# Reshaping a minibinder for a tick dynein assembly factor

The target was a dynein axonemal assembly factor 1 homolog from Ixodidae, the hard ticks, and its sequence may cover just one domain. The site was a stretch of strands and flanking loops that mixed aromatic, acidic and small polar side chains.

Target sequence: MPITLQSNRIVKLEGLEKNRELCHLYISHNGIEQIENLENNIKLETLDLAANRIKHLKNIDHLVNIEEFWFNDNQIESFEEIEVLKHFPKLATVYLANNPIEKNPMYRRKIMMVSPTVTQIDATMCRK

Starting binder, 65 residues: ARELLARTERLIDAGQYEEAAALFREAAKIPGMSKADLRELKRQAFILREQGVISPEEASNPARP

Predicted starting complex, target first:
């Protein structure tokens, strides 16, 4: 079941505690600074928080079913933040372009080192 | 929807980005796309935004339920 909340001036991620069957969350182009309140959404396969204001990839290590991780255009700076990707054994697609971390020359290699399953980083295949 | 995504991909590969953007916009209006089709729509949105032929807002939400 998808939920789409793009471009709605949302600044706080909340109100999803009863959506336990939610598989696809599209909430890009908002003003979200904190990933929070996803404790019950363990079936998420797609998490789209692109174009928000996120600096820290916290509170998502329990989301073990993630396949699509769309976080481009945020404020993520360090490789410490992407260590969370090791918790996603089904991860196939990562978008982290247009974050400060993309400027690091090891950007793509570090993502591939943390996630053995990823096959696409941004719009470019990486394991074919 | 799959046919339209395939045509858009060929235009992107050929460097015909403005024509690809027109087809991308048509694809983005189609409801009920499969997970695989939405993944491809996201990829095309990202490429076309990088080429400056669609706006960041258009690229931020290619998925339509």
């Amino acid at each position: 079941m998808p939920i789409t909340l793009q471009s709605n001036r949302i600044v706080k991620l909340e109100g999803l505690e009863k959506n336990r069957e939610l598989c696809h969350l599209y909430i890009s182009h908002n003003g979200i600074e904190q990933i929070e309140n996803l404790e019950n959404n363990i079936k998420l396969e797609t998490l789209d928080l692109a174009a928000n204001r996120i600096k820290h990839l916290k509170n998502i290590d329990h989301l073990v079913n993630i396949e699509e991780f769309w976080f481009n255009d945020n404020q993520i700076e360090s490789f410490e933040e992407i260590e969370v990707l090791k918790h996603f054994p089904k991860l196939a697609t990562v978008y982290l372009a247009n974050n400060p971390i993309e400027k690091n020359p090891m950007y793509r290699r570090k993502i591939m080192m943390v996630s053995p399953t990823v096959t696409q980083i941004d719009a470019t295949m990486c394991r074919k | 929807a799959r046919e339209l995504l395939a045509r858009t991909e060929r235009l992107i590969d050929a460097g015909q980005y403005e024509e690809a953007a027109a087809l991308f916009r048509e694809a983005a209006k189609i409801p009920g796309m499969s997970k695989a089709d939405l993944r491809e729509l996201k990829r095309q949105a990202f490429i076309l935004r990088e080429q400056g032929v669609i706006s960041p807002e258009e690229a931020s939400n290619p998925a339509r339920p």

The binder met this site with its third helix and the loop after it. Every structure and outcome here was computed, not measured. Each round mutated the best design so far, called the baseline, and was compared with it.

## Round 1: R43H and P65S

The R43H/P65S form was predicted to grip the target less tightly. H43, in the binder's third helix, still leaned on target A123, but neighboring I47 no longer did. At the binder's tip, S65 lost proline's faint contact with target T4. Either mutation could have been responsible, and neither was kept.

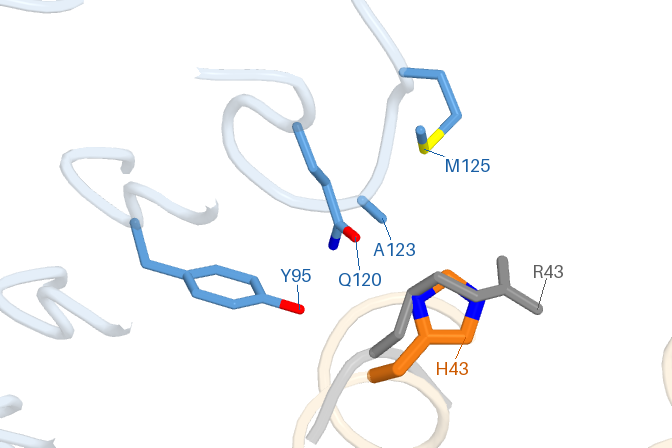
R43H near target Y95, Q120 and A123, with the old side chain gray, the new one orange and target residues blue. These views use one predicted model apiece and draw its polar contacts as dashes; only those that persist from model to model count as bonds in the text.

## Round 2: R49V and R64M

For predicted binding, R49V with R64M was beneficial. Helix residue 49 gave up its salt bridge to target D73. In the loop, where R64 had found no steady partner, M64 settled against target T4 and Y26, and binder S60 gained a hydrogen bond to target S7. Methionine's flexible, nonpolar chain plausibly suited the tyrosine ring, though neither mutation was tested alone. The pair became the baseline.

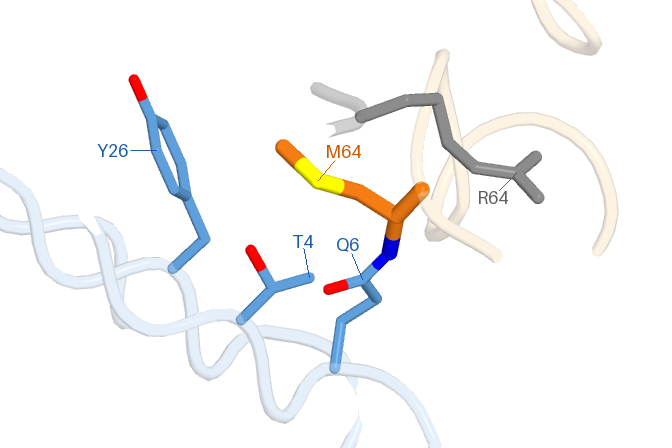
R64M beside target T4, Q6 and Y26.

## Round 3: K35N and S60H

In the K35N/S60H variant, the binder's modelled hold was about unchanged. Helix residue 35 traded salt bridges with target E45 and E67 for hydrogen bonds to target H24 and Y26. In the loop, H60 stayed against target H29 but lost the bond to S7. Elsewhere, binder R39 reached target W70 and the N61 backbone bonded to target Q6, while M64 came away. Gains and losses may have cancelled, and the baseline stood.

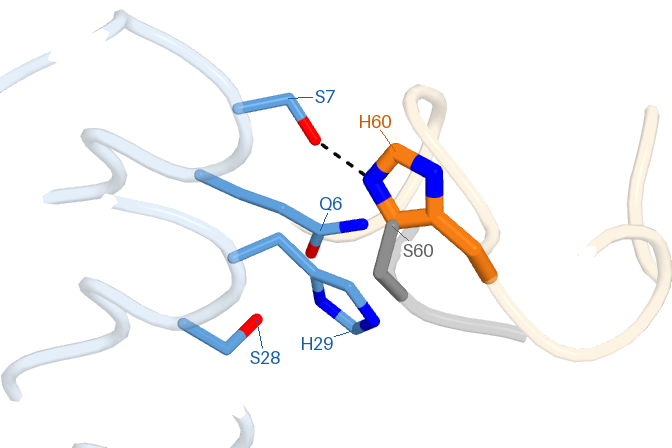
S60H among target Q6, S7, S28 and H29.

## Round 4: F46G

The F46G form was predicted to grip far less tightly, and could not be placed reliably on the target. The binder's F46 ring had rested against target Y95, A97, D122 and A123. Glycine removes that whole surface and also tends to destabilize helices, so both effects may have counted. It was discarded.

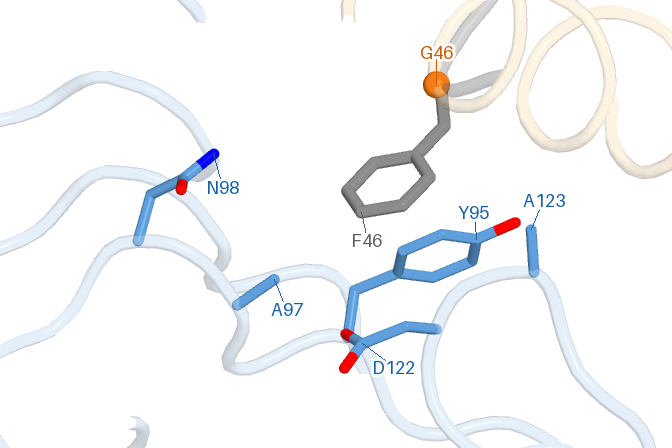
F46G laid onto the baseline pose, near target Y95, A97, D122 and A123.

## Round 5: K42V and N61L

For predicted binding, K42V with N61L was very harmful, leaving no dependable pose. Binder K42 had lain along target W70 and Y95 and hydrogen-bonded to N72, whereas N61 only grazed target Q6. Valine has neither lysine's reach nor its polar tip, making it the likelier cause. Both were dropped.

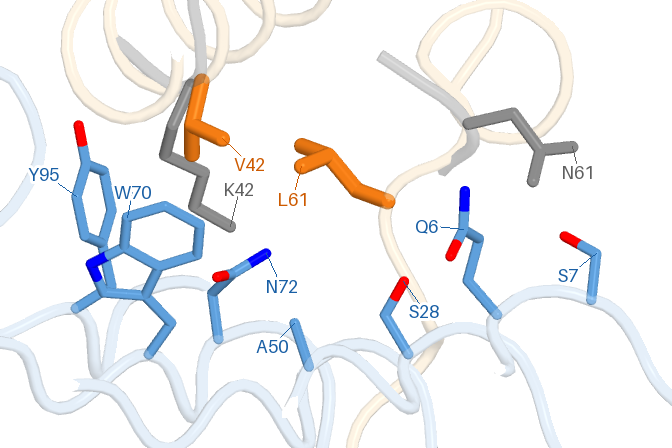
K42V and N61L laid onto the baseline pose, near target Q6, W70, N72 and Y95.

## Round 6: K42L and S60A

In the K42L/S60A variant, the computed hold was far weaker, with no convincing placement. Leucine could not supply the bond from binder K42 to target N72, nor alanine the side-chain bond from S60 to target S7. Their separate costs were unknown, and the baseline remained.

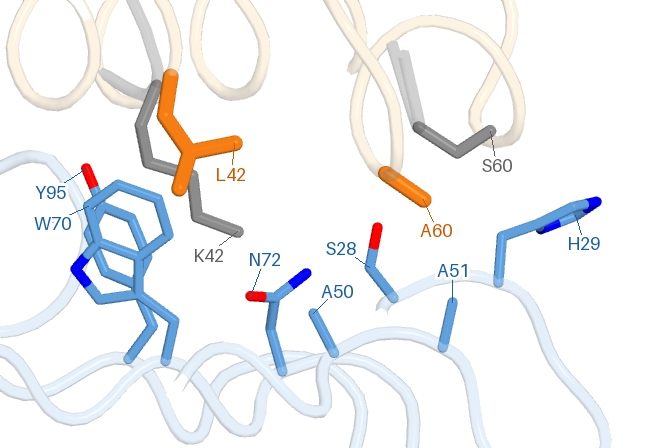
K42L and S60A laid onto the baseline pose, near target H29, W70, N72 and Y95.

## Round 7: K35E and R43K

The K35E/R43K form was predicted to grip far less tightly. The pose shifted: E35 lay against target P2, H24 and Y26, and K43 only brushed A123 and its surroundings. Binder K42 left target N72 and Y95 for Q6, Y26 and D48. Reversing the charge opposite target E45 and E67 may have driven this slide. The pair was rejected.

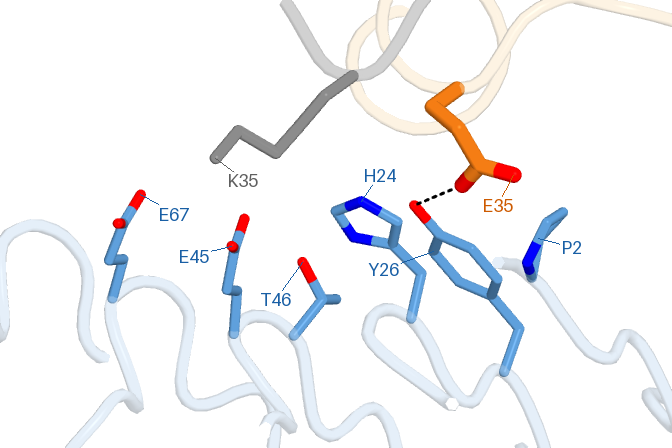
K35E with target H24, Y26, E45 and E67.

## Round 8: F46L and E57K

For predicted binding, F46L with E57K was very harmful, and the pose became uncertain. Binder loop residue E57 had no steady target contact, so suspicion fell on leucine, which lacks the broad ring that had met target Y95 and A123. Neither was kept.

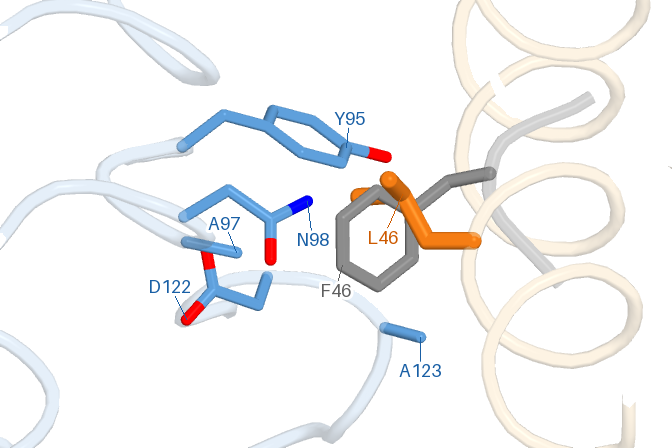
F46L near target Y95, A97, D122 and A123.

## Round 9: F46I

In the F46I variant, the modelled hold was far weaker. I46 still touched target Y95 and A123 but missed A97 and D122, and binder M64 slipped off target T4. With the glycine and leucine results, this suggested that the patch needed the ring's size and shape, beyond mere hydrophobicity. F46 stayed.

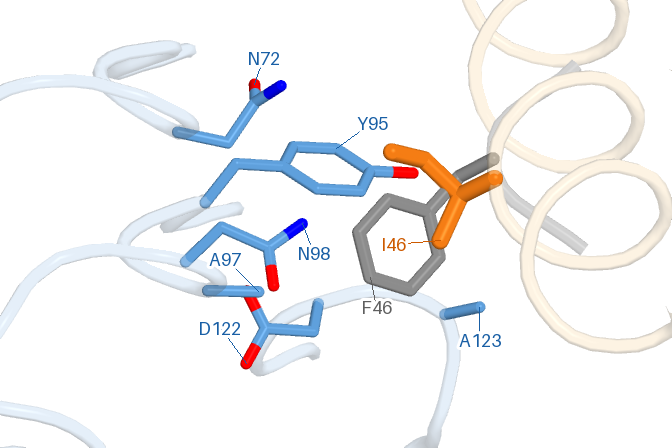
F46I with target Y95, A97, D122 and A123.

## Round 10: R43F

The R43F form was predicted to grip far less tightly, with no reliable pose. Binder R43 had only lain against target A123, so its contacts did not explain so large a loss. Arginine's flexibility or charge may have mattered, and it was retained.

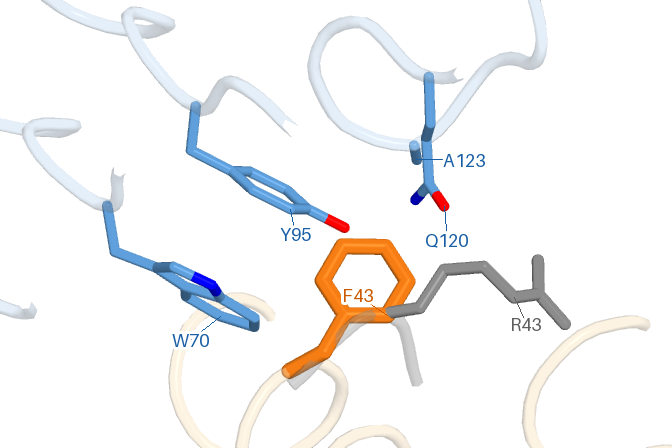
R43F near target W70, Y95, Q120 and A123.

## Round 11: R39D and R43K

For predicted binding, R39D with R43K was very harmful, and no trustworthy pose emerged. Binder helix residue R39 had formed a salt bridge with target E68, which aspartate would be expected to repel. Lysine preserved the charge at 43, but its effect could not be separated. The baseline stood.

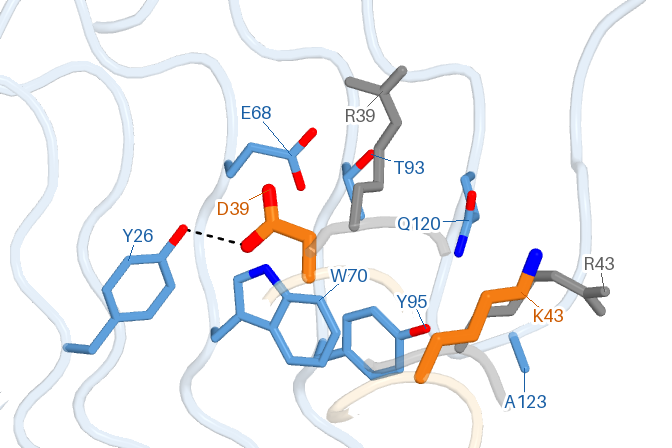
R39D and R43K near target E68, W70 and A123.

## Round 12: R43G and S60A

In the R43G/S60A variant, the computed hold was far weaker and the placement doubtful. Glycine removed the side chain that met target A123 and may have loosened the helix, while alanine removed the hydroxyl facing target S7. Both were discarded.

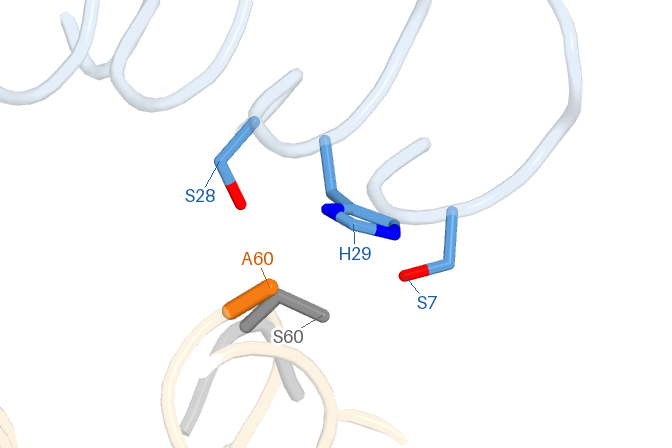
S60A laid onto the baseline pose, near target S7, S28 and H29.

## Round 13: K42Y and N61W

The K42Y/N61W form was predicted to grip far less tightly. Yet Y42 kept the contacts with target W70 and Y95 and the hydrogen bond to N72, and W61 still skimmed target Q6. Contacts therefore did not explain the result, though lost charge or added bulk might. Neither was adopted.

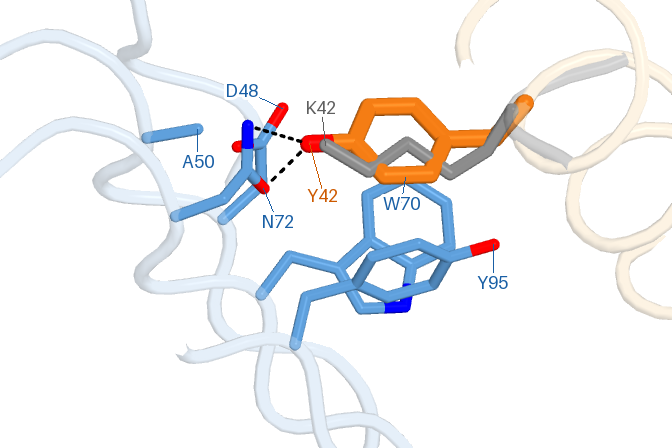
K42Y with target D48, W70, N72 and Y95.

## Round 14: K35M and R39Y

For predicted binding, K35M with R39Y was very harmful, leaving the pose unresolved. The pair removed the binder's positive charges facing target E45, E67 and E68. Since a neutral residue at 35 had been tolerated in round 3, losing R39, or both charges together, seemed the likelier cause. The baseline remained.

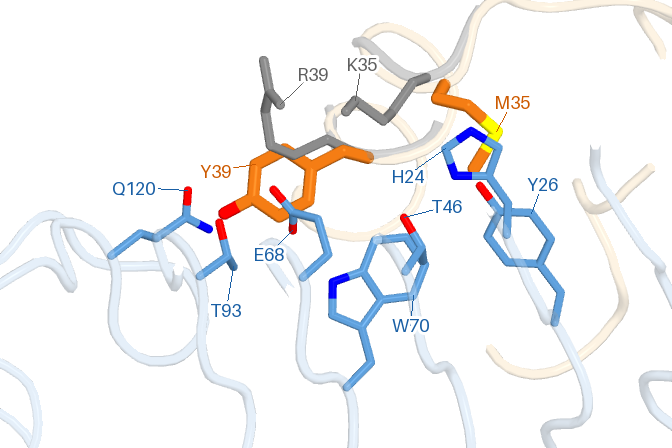
R39Y and K35M laid onto the baseline pose, near target H24, Y26, E68 and W70.

## Round 15: L38P and S60T

In the L38P/S60T variant, the modelled hold was far weaker, without a credible pose. Binder L38 had rested on target Y26, and proline probably distorted the helix there. Threonine kept a hydroxyl at 60, but its effect was masked. Both were dropped.

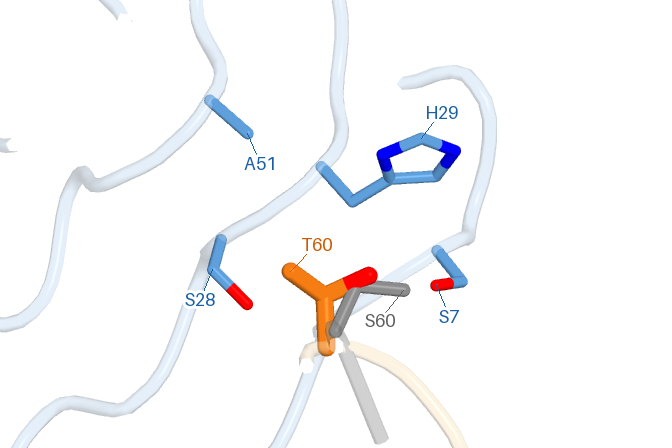
S60T laid onto the baseline pose, near target S7, S28 and H29.

## Round 16: K35R and I47F

The K35R/I47F form was predicted to grip less tightly. R35 kept the salt bridges to target E45 and E67 and touched H24, and binder F46 reached target N72. However, F47 only grazed target A123, where isoleucine had sat against it, and binder S60 lost its bond to target S7. Those losses may have outweighed the gains, and the pair was rejected.

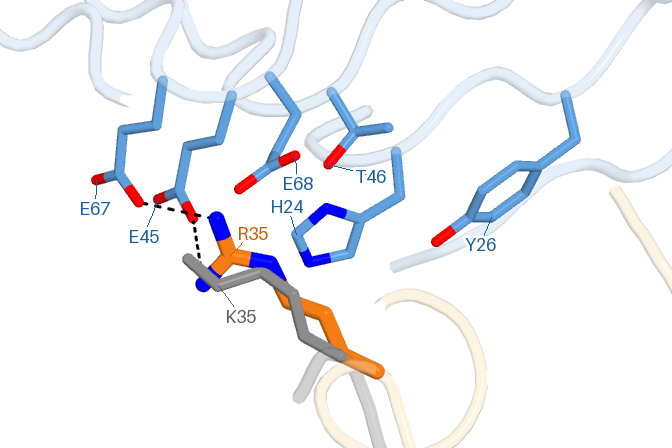
K35R with target H24, E45 and E67.

## Round 17: L38I

For predicted binding, L38I was essentially inconsequential. I38 lay against target Y26 as leucine had, suggesting that either aliphatic shape suited the ring. The baseline kept L38.

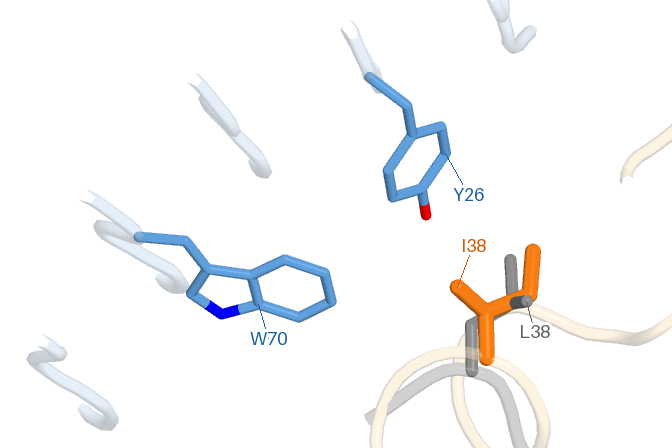
L38I beside target Y26 and W70.

## Round 18: N61V

In the N61V variant, the binder's predicted hold was stronger. V61 made only light contact with target Q6, Y26, D48 and W70, but its loop neighbors shifted. Binder S60 settled against target Q6, while P62 bonded to Q6 through its backbone and met Y26, which M64 left. Compact, branched valine may have helped seat the loop; larger leucine and tryptophan had appeared only alongside K42 mutations. N61V joined the baseline.

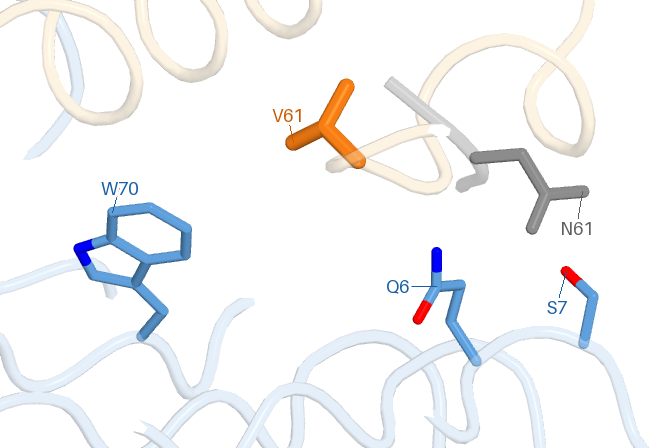
N61V near target Q6, S7 and W70.

## Round 19: L38F and S60F

The L38F/S60F form was predicted to grip far less tightly. F38 still met target Y26, and F60 met Q6 and H29, but the bond to S7 disappeared. Binder P56 and P62 lost their backbone bonds to target H29 and Q6, and P62 left Y26. The added bulk may have unseated the loop. Neither was kept.

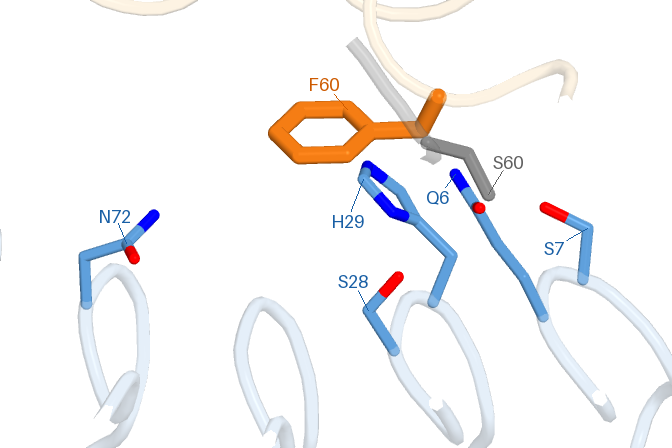
S60F among target Q6, S7, S28 and H29.

## What this target wants from a binder

The best design carried R49V, R64M and N61V. It was predicted to bind better than the start, with a confidently modelled interface.

Final sequence: ARELLARTERLIDAGQYEEAAALFREAAKIPGMSKADLRELKRQAFILVEQGVISPEEASVPAMP

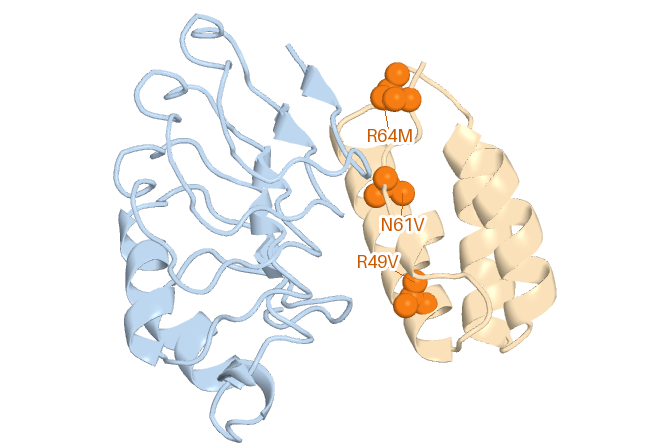
The final complex, with the target pale blue, the binder pale orange and side chains that differ from the start as orange spheres.

In the binder's helix, the predictions favored phenylalanine at 46 against target Y95, A97, D122 and A123, and arginine at 43 beside A123. Single mutations supported both. Leucine or isoleucine served at 38, against target Y26. Paired mutations pointed less firmly to lysine at 42 along target W70 and Y95, arginine at 39 opposite E68, and isoleucine at 47. Lysine at 35 suited target E45 and E67, although asparagine was tolerated alongside S60H.

In the binder's loop, the predictions favored valine at 61, with P56 and P62 making backbone bonds to target H29 and Q6. The best design also kept serine at 60, bonded to target S7, and methionine at 64, against T4. The salt bridge from binder position 49 appeared dispensable.

The predictions argued against shrinking F46, replacing R43, facing the target's glutamates with acids, and putting glycine or proline in the binding helix. Extra aromatic bulk also fared poorly, even when the mutated residue kept its contacts.